Mutating a minibinder against a zinc ribbon protein

The target is a zinc ribbon domain-containing protein from Raoultibacter timonensis, or possibly one domain of it: MTDLIMCQSCGMPLTDESRGTEADGSPSADYCSFCYQNGSFTQDLTMHEMLEINLQYIDQWNESIDTPMTVDEARAMLETVMPTWKRWQS

The starting binder has 69 residues in three helices: HRLRGLLIFSYVAIQLGNEELYRSAMRTLKRMARRLKERELSEEEKELLEEIEEFIEFFEEMWEEKKSQ

Here is the predicted structure of the unmutated complex.
């Protein structure tokens, strides 16, 4: 069974087309190609910087979903969850 | 990605066990799939529909696994 998982850096789903690559060219188990290529991260970001990037997409949620969130609610959710993603664990 | 906000915050809602947000996300994803099925689709739209249906199955599995913990 191959589980679809979410990128442990940015939170986007990992599909066959979106997986990052390890240094030997094999597909990453944890990260998407936007975040991770050739065994290293493409951008040197802090967790907070990635969180702010993710927060910019709150409008897509609020336009589509019948349960909108304020920016503060969305930030609090990301602040709770993102530290559990592998890239951001110390 | 035009769905990034929807996908990321669905994932986050499931990790938090937030049933209201999870169910709202699923209603929206299913509505998007239904609207696409009502039209004659380009190849890009057929791929989008397929992705949305995969995300629905994936998030339903993720939710059920979360609830069992």
């Amino acid at each position: 069974m191959t589980d679809l998982i979410m990128c442990q850096s940015c939170g986007m789903p990992l599909t066959d087309e979106s997986r990052g690559t390890e240094a030997d060219g094999s597909p990453s188990a944890d990260y998407c190609s936007f975040c991770y290529q050739n065994g290293s991260f493409t951008q040197d970001l802090t967790m907070h910087e990635m969180l702010e990037i993710n927060l910019q997409y709150i409008d897509q949620w609020n336009e589509s979903i019948d349960t909108p969130m304020t920016v503060d609610e969305a930030r609090a959710m990301l602040e709770t969850v993102m530290p559990t993603w592998k890239r951001w664990q110390s | 990605h035009r769905l990034r906000g929807l996908l990321i915050f669905s994932y986050v809602a499931i990790q938090l066990g937030n049933e209201e947000l999870y169910r709202s996300a699923m209603r929206t994803l299913k509505r998007m799939a239904r609207r696409l099925k009502e039209r004659e689709l380009s190849e890009e739209e057929k791929e989008l529909l397929e992705e949305i249906e995969e995300f629905i199955e994936f998030f339903e599995e993720m939710w059920e696994e979360k609830k069992s913990q």

The site combines a largely nonpolar helical surface, including target W61, M77 and V81, with loops carrying target M6, M12 and P13. Binder helix 1 spans both parts. Helix 2 runs past target W61 to the more polar stretch from target S64 to T67, and helix 3 meets the target's N-terminal loop.

All structures and binding effects here are inferred by computation, not observed. Mutations are always in the binder, and target residues are labelled as such.

The first variant carries R4K, F9L, L21A and M62Y. R4 hydrogen-bonds to target N54 and Q60, F9 and L21 both lie against target W61 and M69, and M62 grazes target M6. Predicted affinity is about unchanged, so the start remains the running best. L9 keeps only target M69, A21 keeps only target M77, and K4 loses the hydrogen bonds. New packing, such as Y62 against target L4, may compensate.

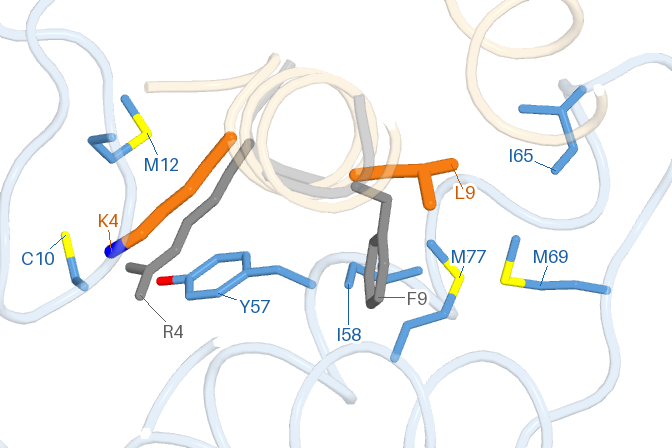
F9L and R4K near target M12, Y57 and M69, with old side chains gray, new ones orange and target residues blue. Here and below, any dashes link polar atoms that lie close in one sampled model; a bond that most other predictions lack is treated as absent in the text.

Next come R4V, L7I, V12I and T28V. In helix 1, R4 rests on target M12 and Y57, L7 on target P13, and V12 on target M77 and V81; in helix 2, T28 hydrogen-bonds to the target S64 backbone. This is a poorer predicted binder. Both isoleucines add contacts, but the binder shifts and loses its backbone hydrogen bonds to target Q60. The new side chains all branch near the backbone and may fit awkwardly.

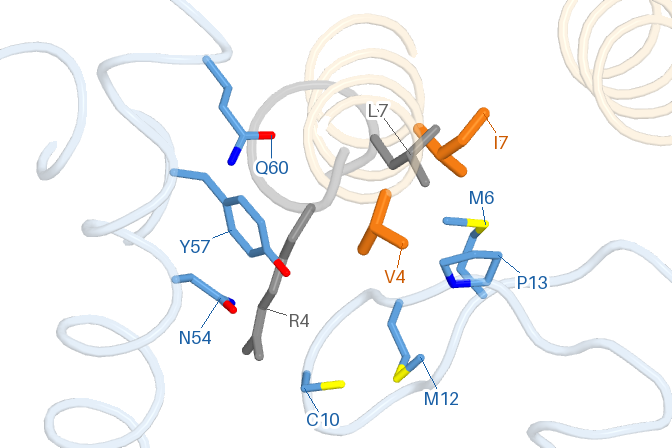
R4V and L7I beside target M12, P13, Y57 and Q60.

Another variant combines A25G, R27L, F55L and F58Y. A25 touches target W61, R27 forms a salt bridge with target D66, and in helix 3, F55 meets target P13 while F58 covers target L4 to M6. The score hardly moves. L55 keeps its partner and Y58 meets target M1 and L4. The salt bridge disappears, suggesting that it is dispensable.

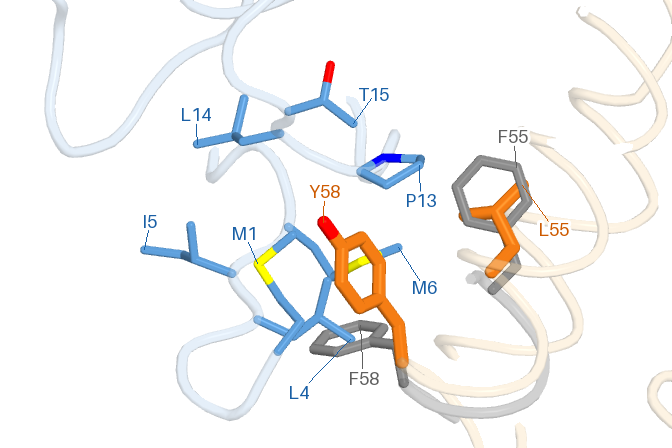
F58Y and F55L with target M1, L4, M6 and P13.

R39M, E47K and E57K alter loop and helix 3 residues that have no lasting target contact. By the model, binding is about as likely as before. K47 pairs with target E17, but salt bridges exposed to water often contribute little, which may apply here.

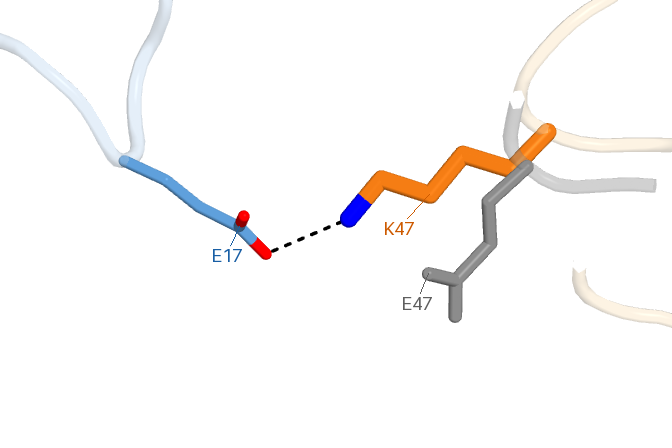
E47K and target E17.

L21A, S24E and T28S all lie in helix 2. L21 contacts target W61, T67, M69 and M77, S24 hydrogen-bonds to target D66 and T67, and T28 touches target S64 and I65. Predicted affinity holds roughly level. A21 retains only target W61, and S28 still bonds to target S64. E24 bonds to the backbone of target D66 and T67, a gain perhaps offset by lost packing and the nearby negative charge of target D66.

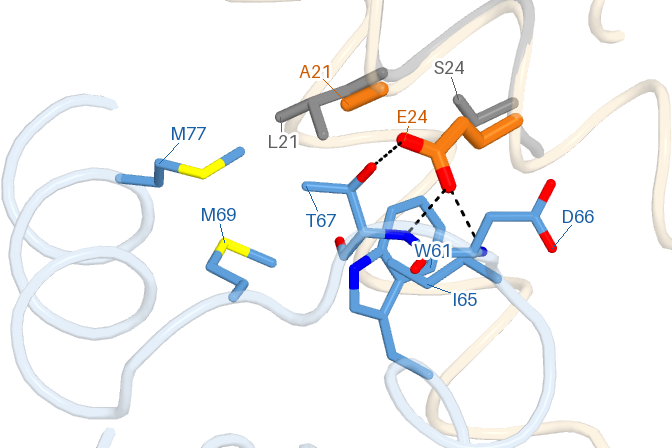
S24E and L21A with target W61, D66, T67 and M69.

In helix 1, the next mutations are L6M, L7K, I8M and A13R. L6 lies against target W61 and I65, L7 against target P13, and I8 against target G11, M12 and N54, while A13 skims target M77. The variant is far less likely to bind, by the model. It cannot be placed reliably, so contacts offer no explanation, though adding charges beside nonpolar surface could be costly.

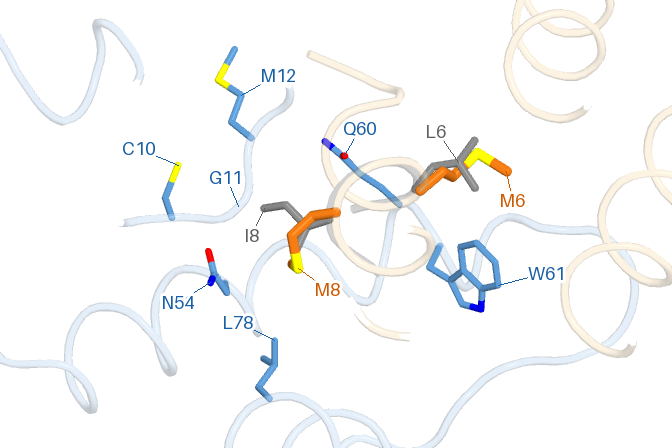
I8M and L6M with target G11, M12, N54 and W61.

L3M, V12Y and F58M follow. L3 brushes target Q60, V12 sits against target M77 and V81, and F58 covers target L4 to M6. Predicted affinity decreases sharply. M58 meets target L4 and P13. Y12 gains packing and a hydrogen bond to target N54, but I8 loses target G11 and N54, suggesting that the large ring crowds its neighbor out.

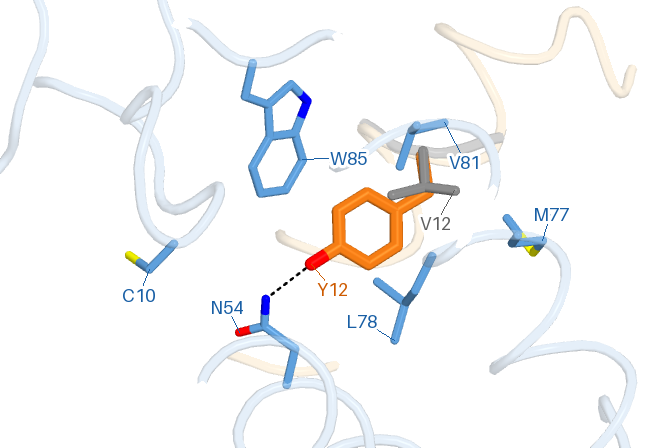
V12Y among target N54, M77, L78, V81 and W85.

With E20R, F55Y and E57K, the residues replaced touch target T67, target P13 and nothing steady, respectively. The result is an equally good predicted binder, near enough, and the start is still the running best. R20 loosens its contact, while Y55 stays on target P13, probably because either aromatic ring suits proline.

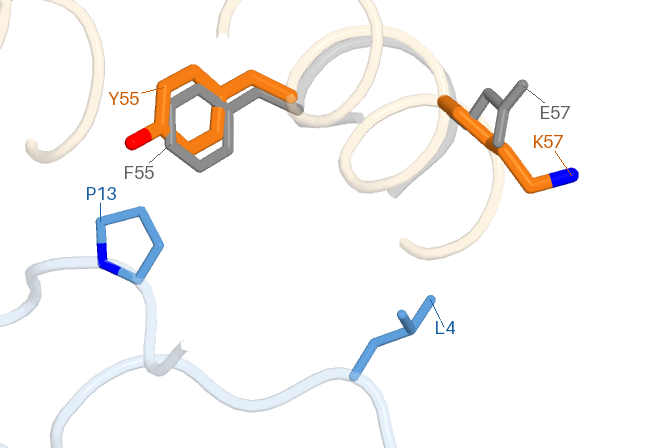
F55Y and E57K, shown with target L4 and P13.

The next set is Y11N, S24E, E47K and F58M. Y11 lies on target M6, G11 and W85 and hydrogen-bonds to target Q8 and W85. S24 bonds to target D66 and T67, E47 is free, and F58 covers target L4 to M6. This variant is expected to be a stronger binder and becomes the running best. N11 bonds to the target G11 backbone, E24 bonds to target T67, K47 pairs with target E17, and M58 meets target I5, P13 and T15. A compact polar residue at 11 may suit the loop. The other mutations appeared earlier in variants that brought no gain, but with different partners, so Y11N cannot take sole credit.

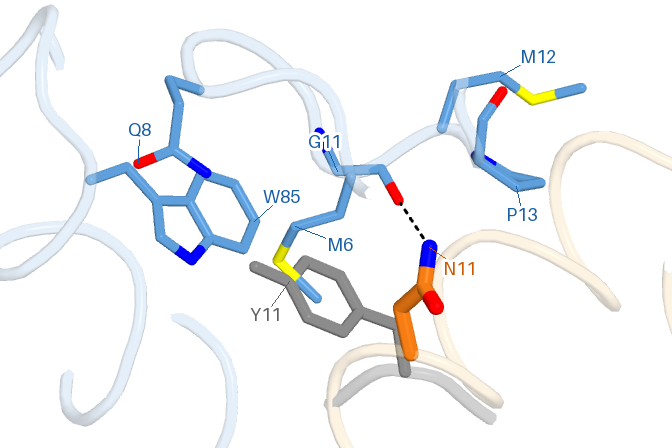
Y11N with target M6, Q8, G11 and W85.

On this background come H1T, T28A and E50R. H1 grazes target M12 and Q60, T28 bonds to target S64 and touches target I65, and E50 has no steady partner. Predicted affinity increases, and all three are carried forward. A28 rests on target S64 without the hydrogen bond, and R27 regains its salt bridge to target D66. Alanine's preference for helices may help, though the mutations are not tested separately.

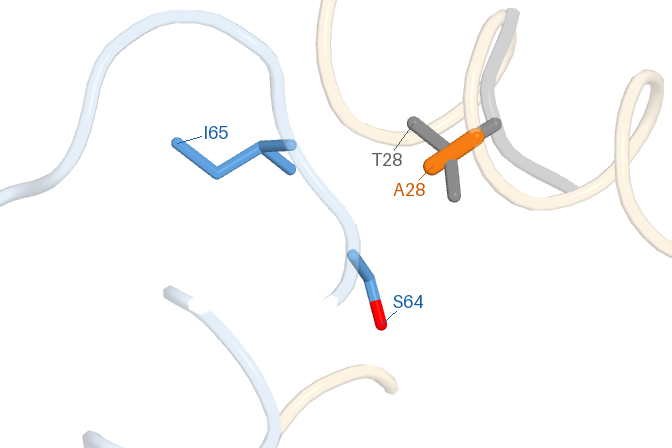
T28A beside target S64 and I65.

G5F, L6W and N11D return to helix 1. The G5 backbone bonds to target Q60, L6 touches target W61 and S64, and N11 bonds to the target G11 backbone. The variant is far inferior by the score. No dependable bound arrangement emerges. The rings may lack room, and aspartate cannot donate a side-chain hydrogen bond as asparagine can.

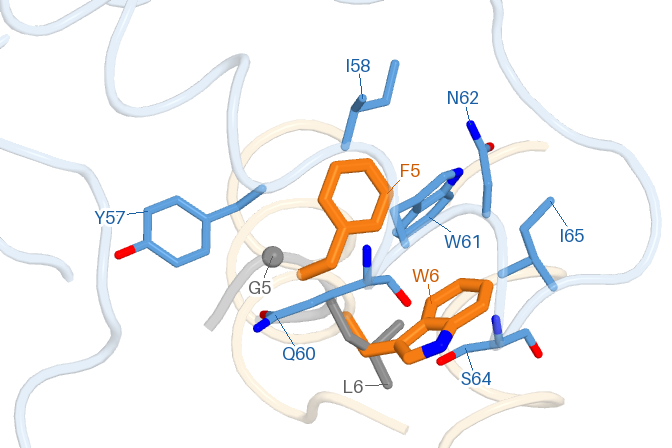
G5F and L6W laid onto the earlier design's pose, near target Y57, Q60, W61 and S64.

The following variant has L6I, L7M and Q15V. L6 meets target W61 and S64, L7 meets target M12 and P13, and Q15 lies on target V81 while bonding to target T84 and W85. It is expected to be a weaker binder. M7 keeps its partners, but I6 loses target W61, and V15 touches only target M6 and V81. Losing these contacts with the target's tryptophans is a plausible cause.

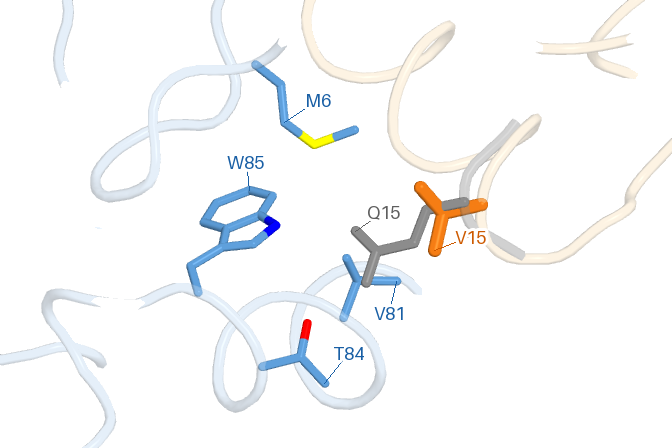
Q15V with target M6, V81, T84 and W85.

I8Q, S10A, E24A and E54N are tried together. I8 contacts target M12 and N54, and E24 bonds to target T67; S10 and E54 only skim target W61 and T15, respectively. This is a much poorer predicted binder. Q8 loses target M12, and A24 cannot make glutamate's hydrogen bonds. Polarity at 8, a looser hold on the loop, or both could be responsible.

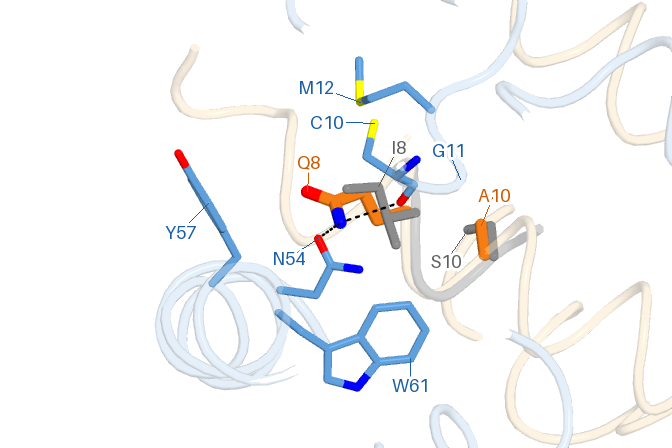
I8Q and S10A near target M12, N54 and W61.

Then come L7H, I8T and E51N. L7 and I8 both lie against target M12, and E51 sits near the like charge of target E17. Predicted affinity decreases. H7 keeps only target P13 and T8 touches only target G11, so lost nonpolar packing on target M12 seems to outweigh any relief from repulsion.

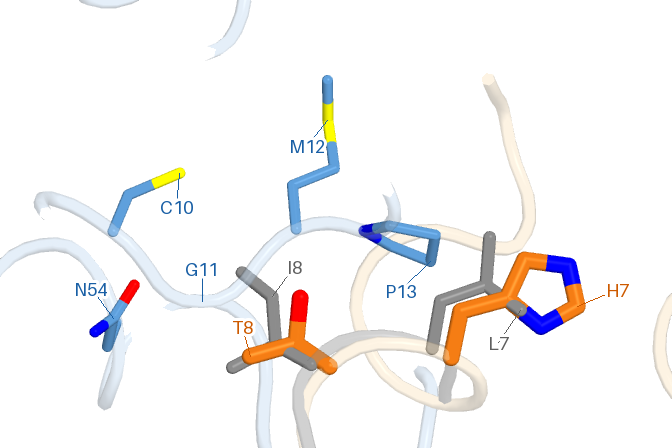
I8T and L7H with target G11, M12 and P13.

L7P, Q15L and R27N replace a leucine on target M12 and P13, a glutamine bonded to target T84 and W85, and an arginine paired with target D66. The variant roughly ties the running best by the score and is not kept. P7 preserves its contacts, although proline often strains helices. L15 reaches target M6, V81 and W85, so packing may substitute for hydrogen bonding in a way the shorter valine cannot manage.

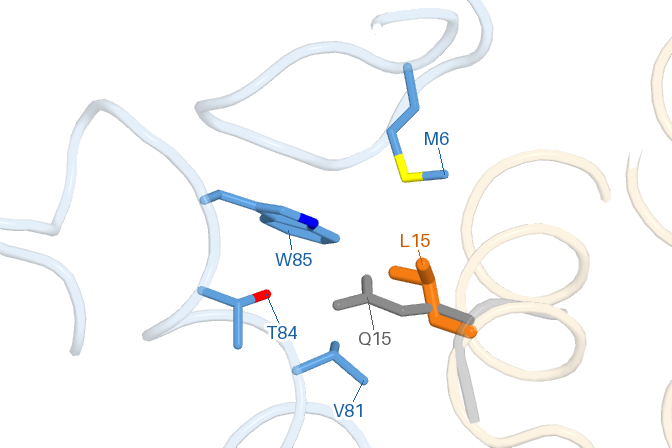
Q15L among target M6, V81, T84 and W85.

Another combination is L16F, A25N and M62I. L16 rests on target M77, T80 and V81, A25 on target W61, and M62 brushes target I5. By the model, binding becomes much less likely. F16 keeps the same partners, N25 bonds to target W61, and I62 meets target D3 and L4. However, R4 and G5 lose their backbone bonds to target Q60, hinting that added bulk at 16 or 25 unseats helix 1.

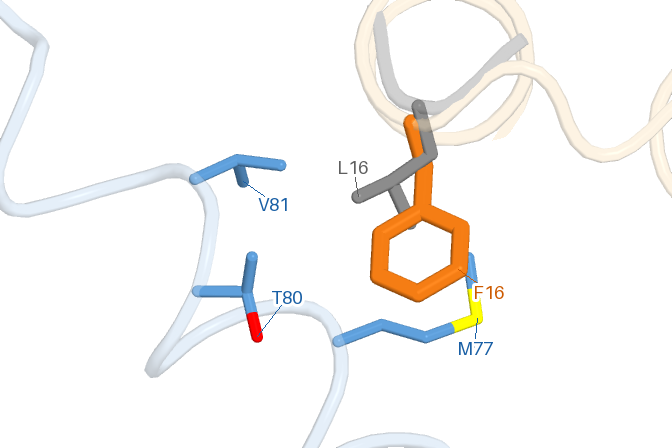
L16F against target M77, T80 and V81.

A13V, F55Y and K67I change an alanine grazing target M77, a phenylalanine on target P13 and a lysine without steady contact. The variant is superior by the score and becomes the running best. V13 reaches target W61, Y55 spans target P13 and T15, and L6 and F9 regain target I65 and I58, respectively. Fuller packing is the likely reason. F55Y appeared earlier in a neutral variant, so any benefit from it may depend on its surroundings.

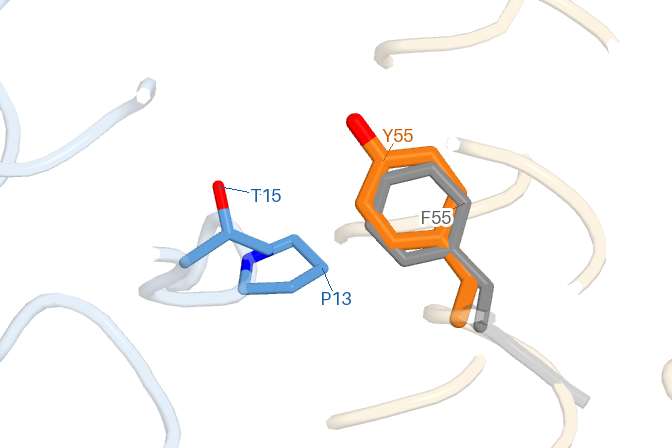
F55Y with target P13 and T15.

This design is the best overall and a far better predicted binder than the start. It carries H1T, Y11N, A13V, S24E, T28A, E47K, E50R, F55Y, F58M and K67I: TRLRGLLIFSNVVIQLGNEELYREAMRALKRMARRLKERELSEEEKKLLREIEEYIEMFEEMWEEKISQ

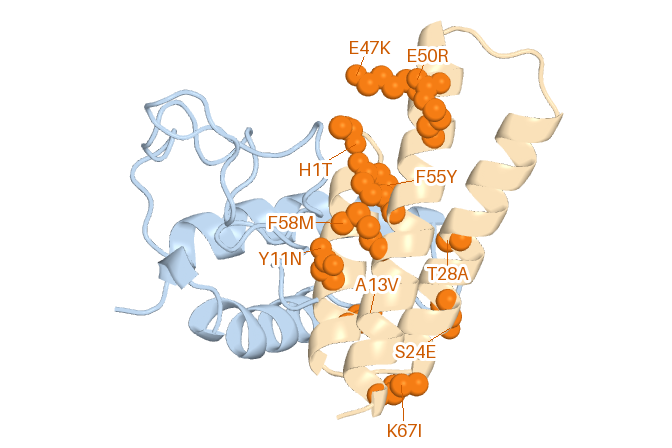
The final complex, with the target pale blue, the binder pale orange and side chains that differ from the start as orange spheres.

The predictions favor an interface carried by a closely fitted, mostly nonpolar helix 1, although grouped mutations make each position's preference an inference. L6, F9 and V13 gather around target W61, L7 and I8 cover target M12, and V12 and L16 meet target M77 and V81. Polar contacts accompany this packing: the backbone at R4 and G5 bonds to target Q60, and a neutral N11 bonds to target G11. Position 15 appears to need enough length to reach target W85, as glutamine or leucine has.

On the flanks, the predictions favor a hydrogen-bonding residue at 24 for target T67, small residues at 25 and 28, and tyrosine at 55 with methionine at 58 over target P13 and T15. Peripheral salt bridges seem to matter little. The changes to avoid, by the model, are extra bulk at 5, 6, 12, 16 or 25, polar residues at 8, and new charges at 7, 11 or 13.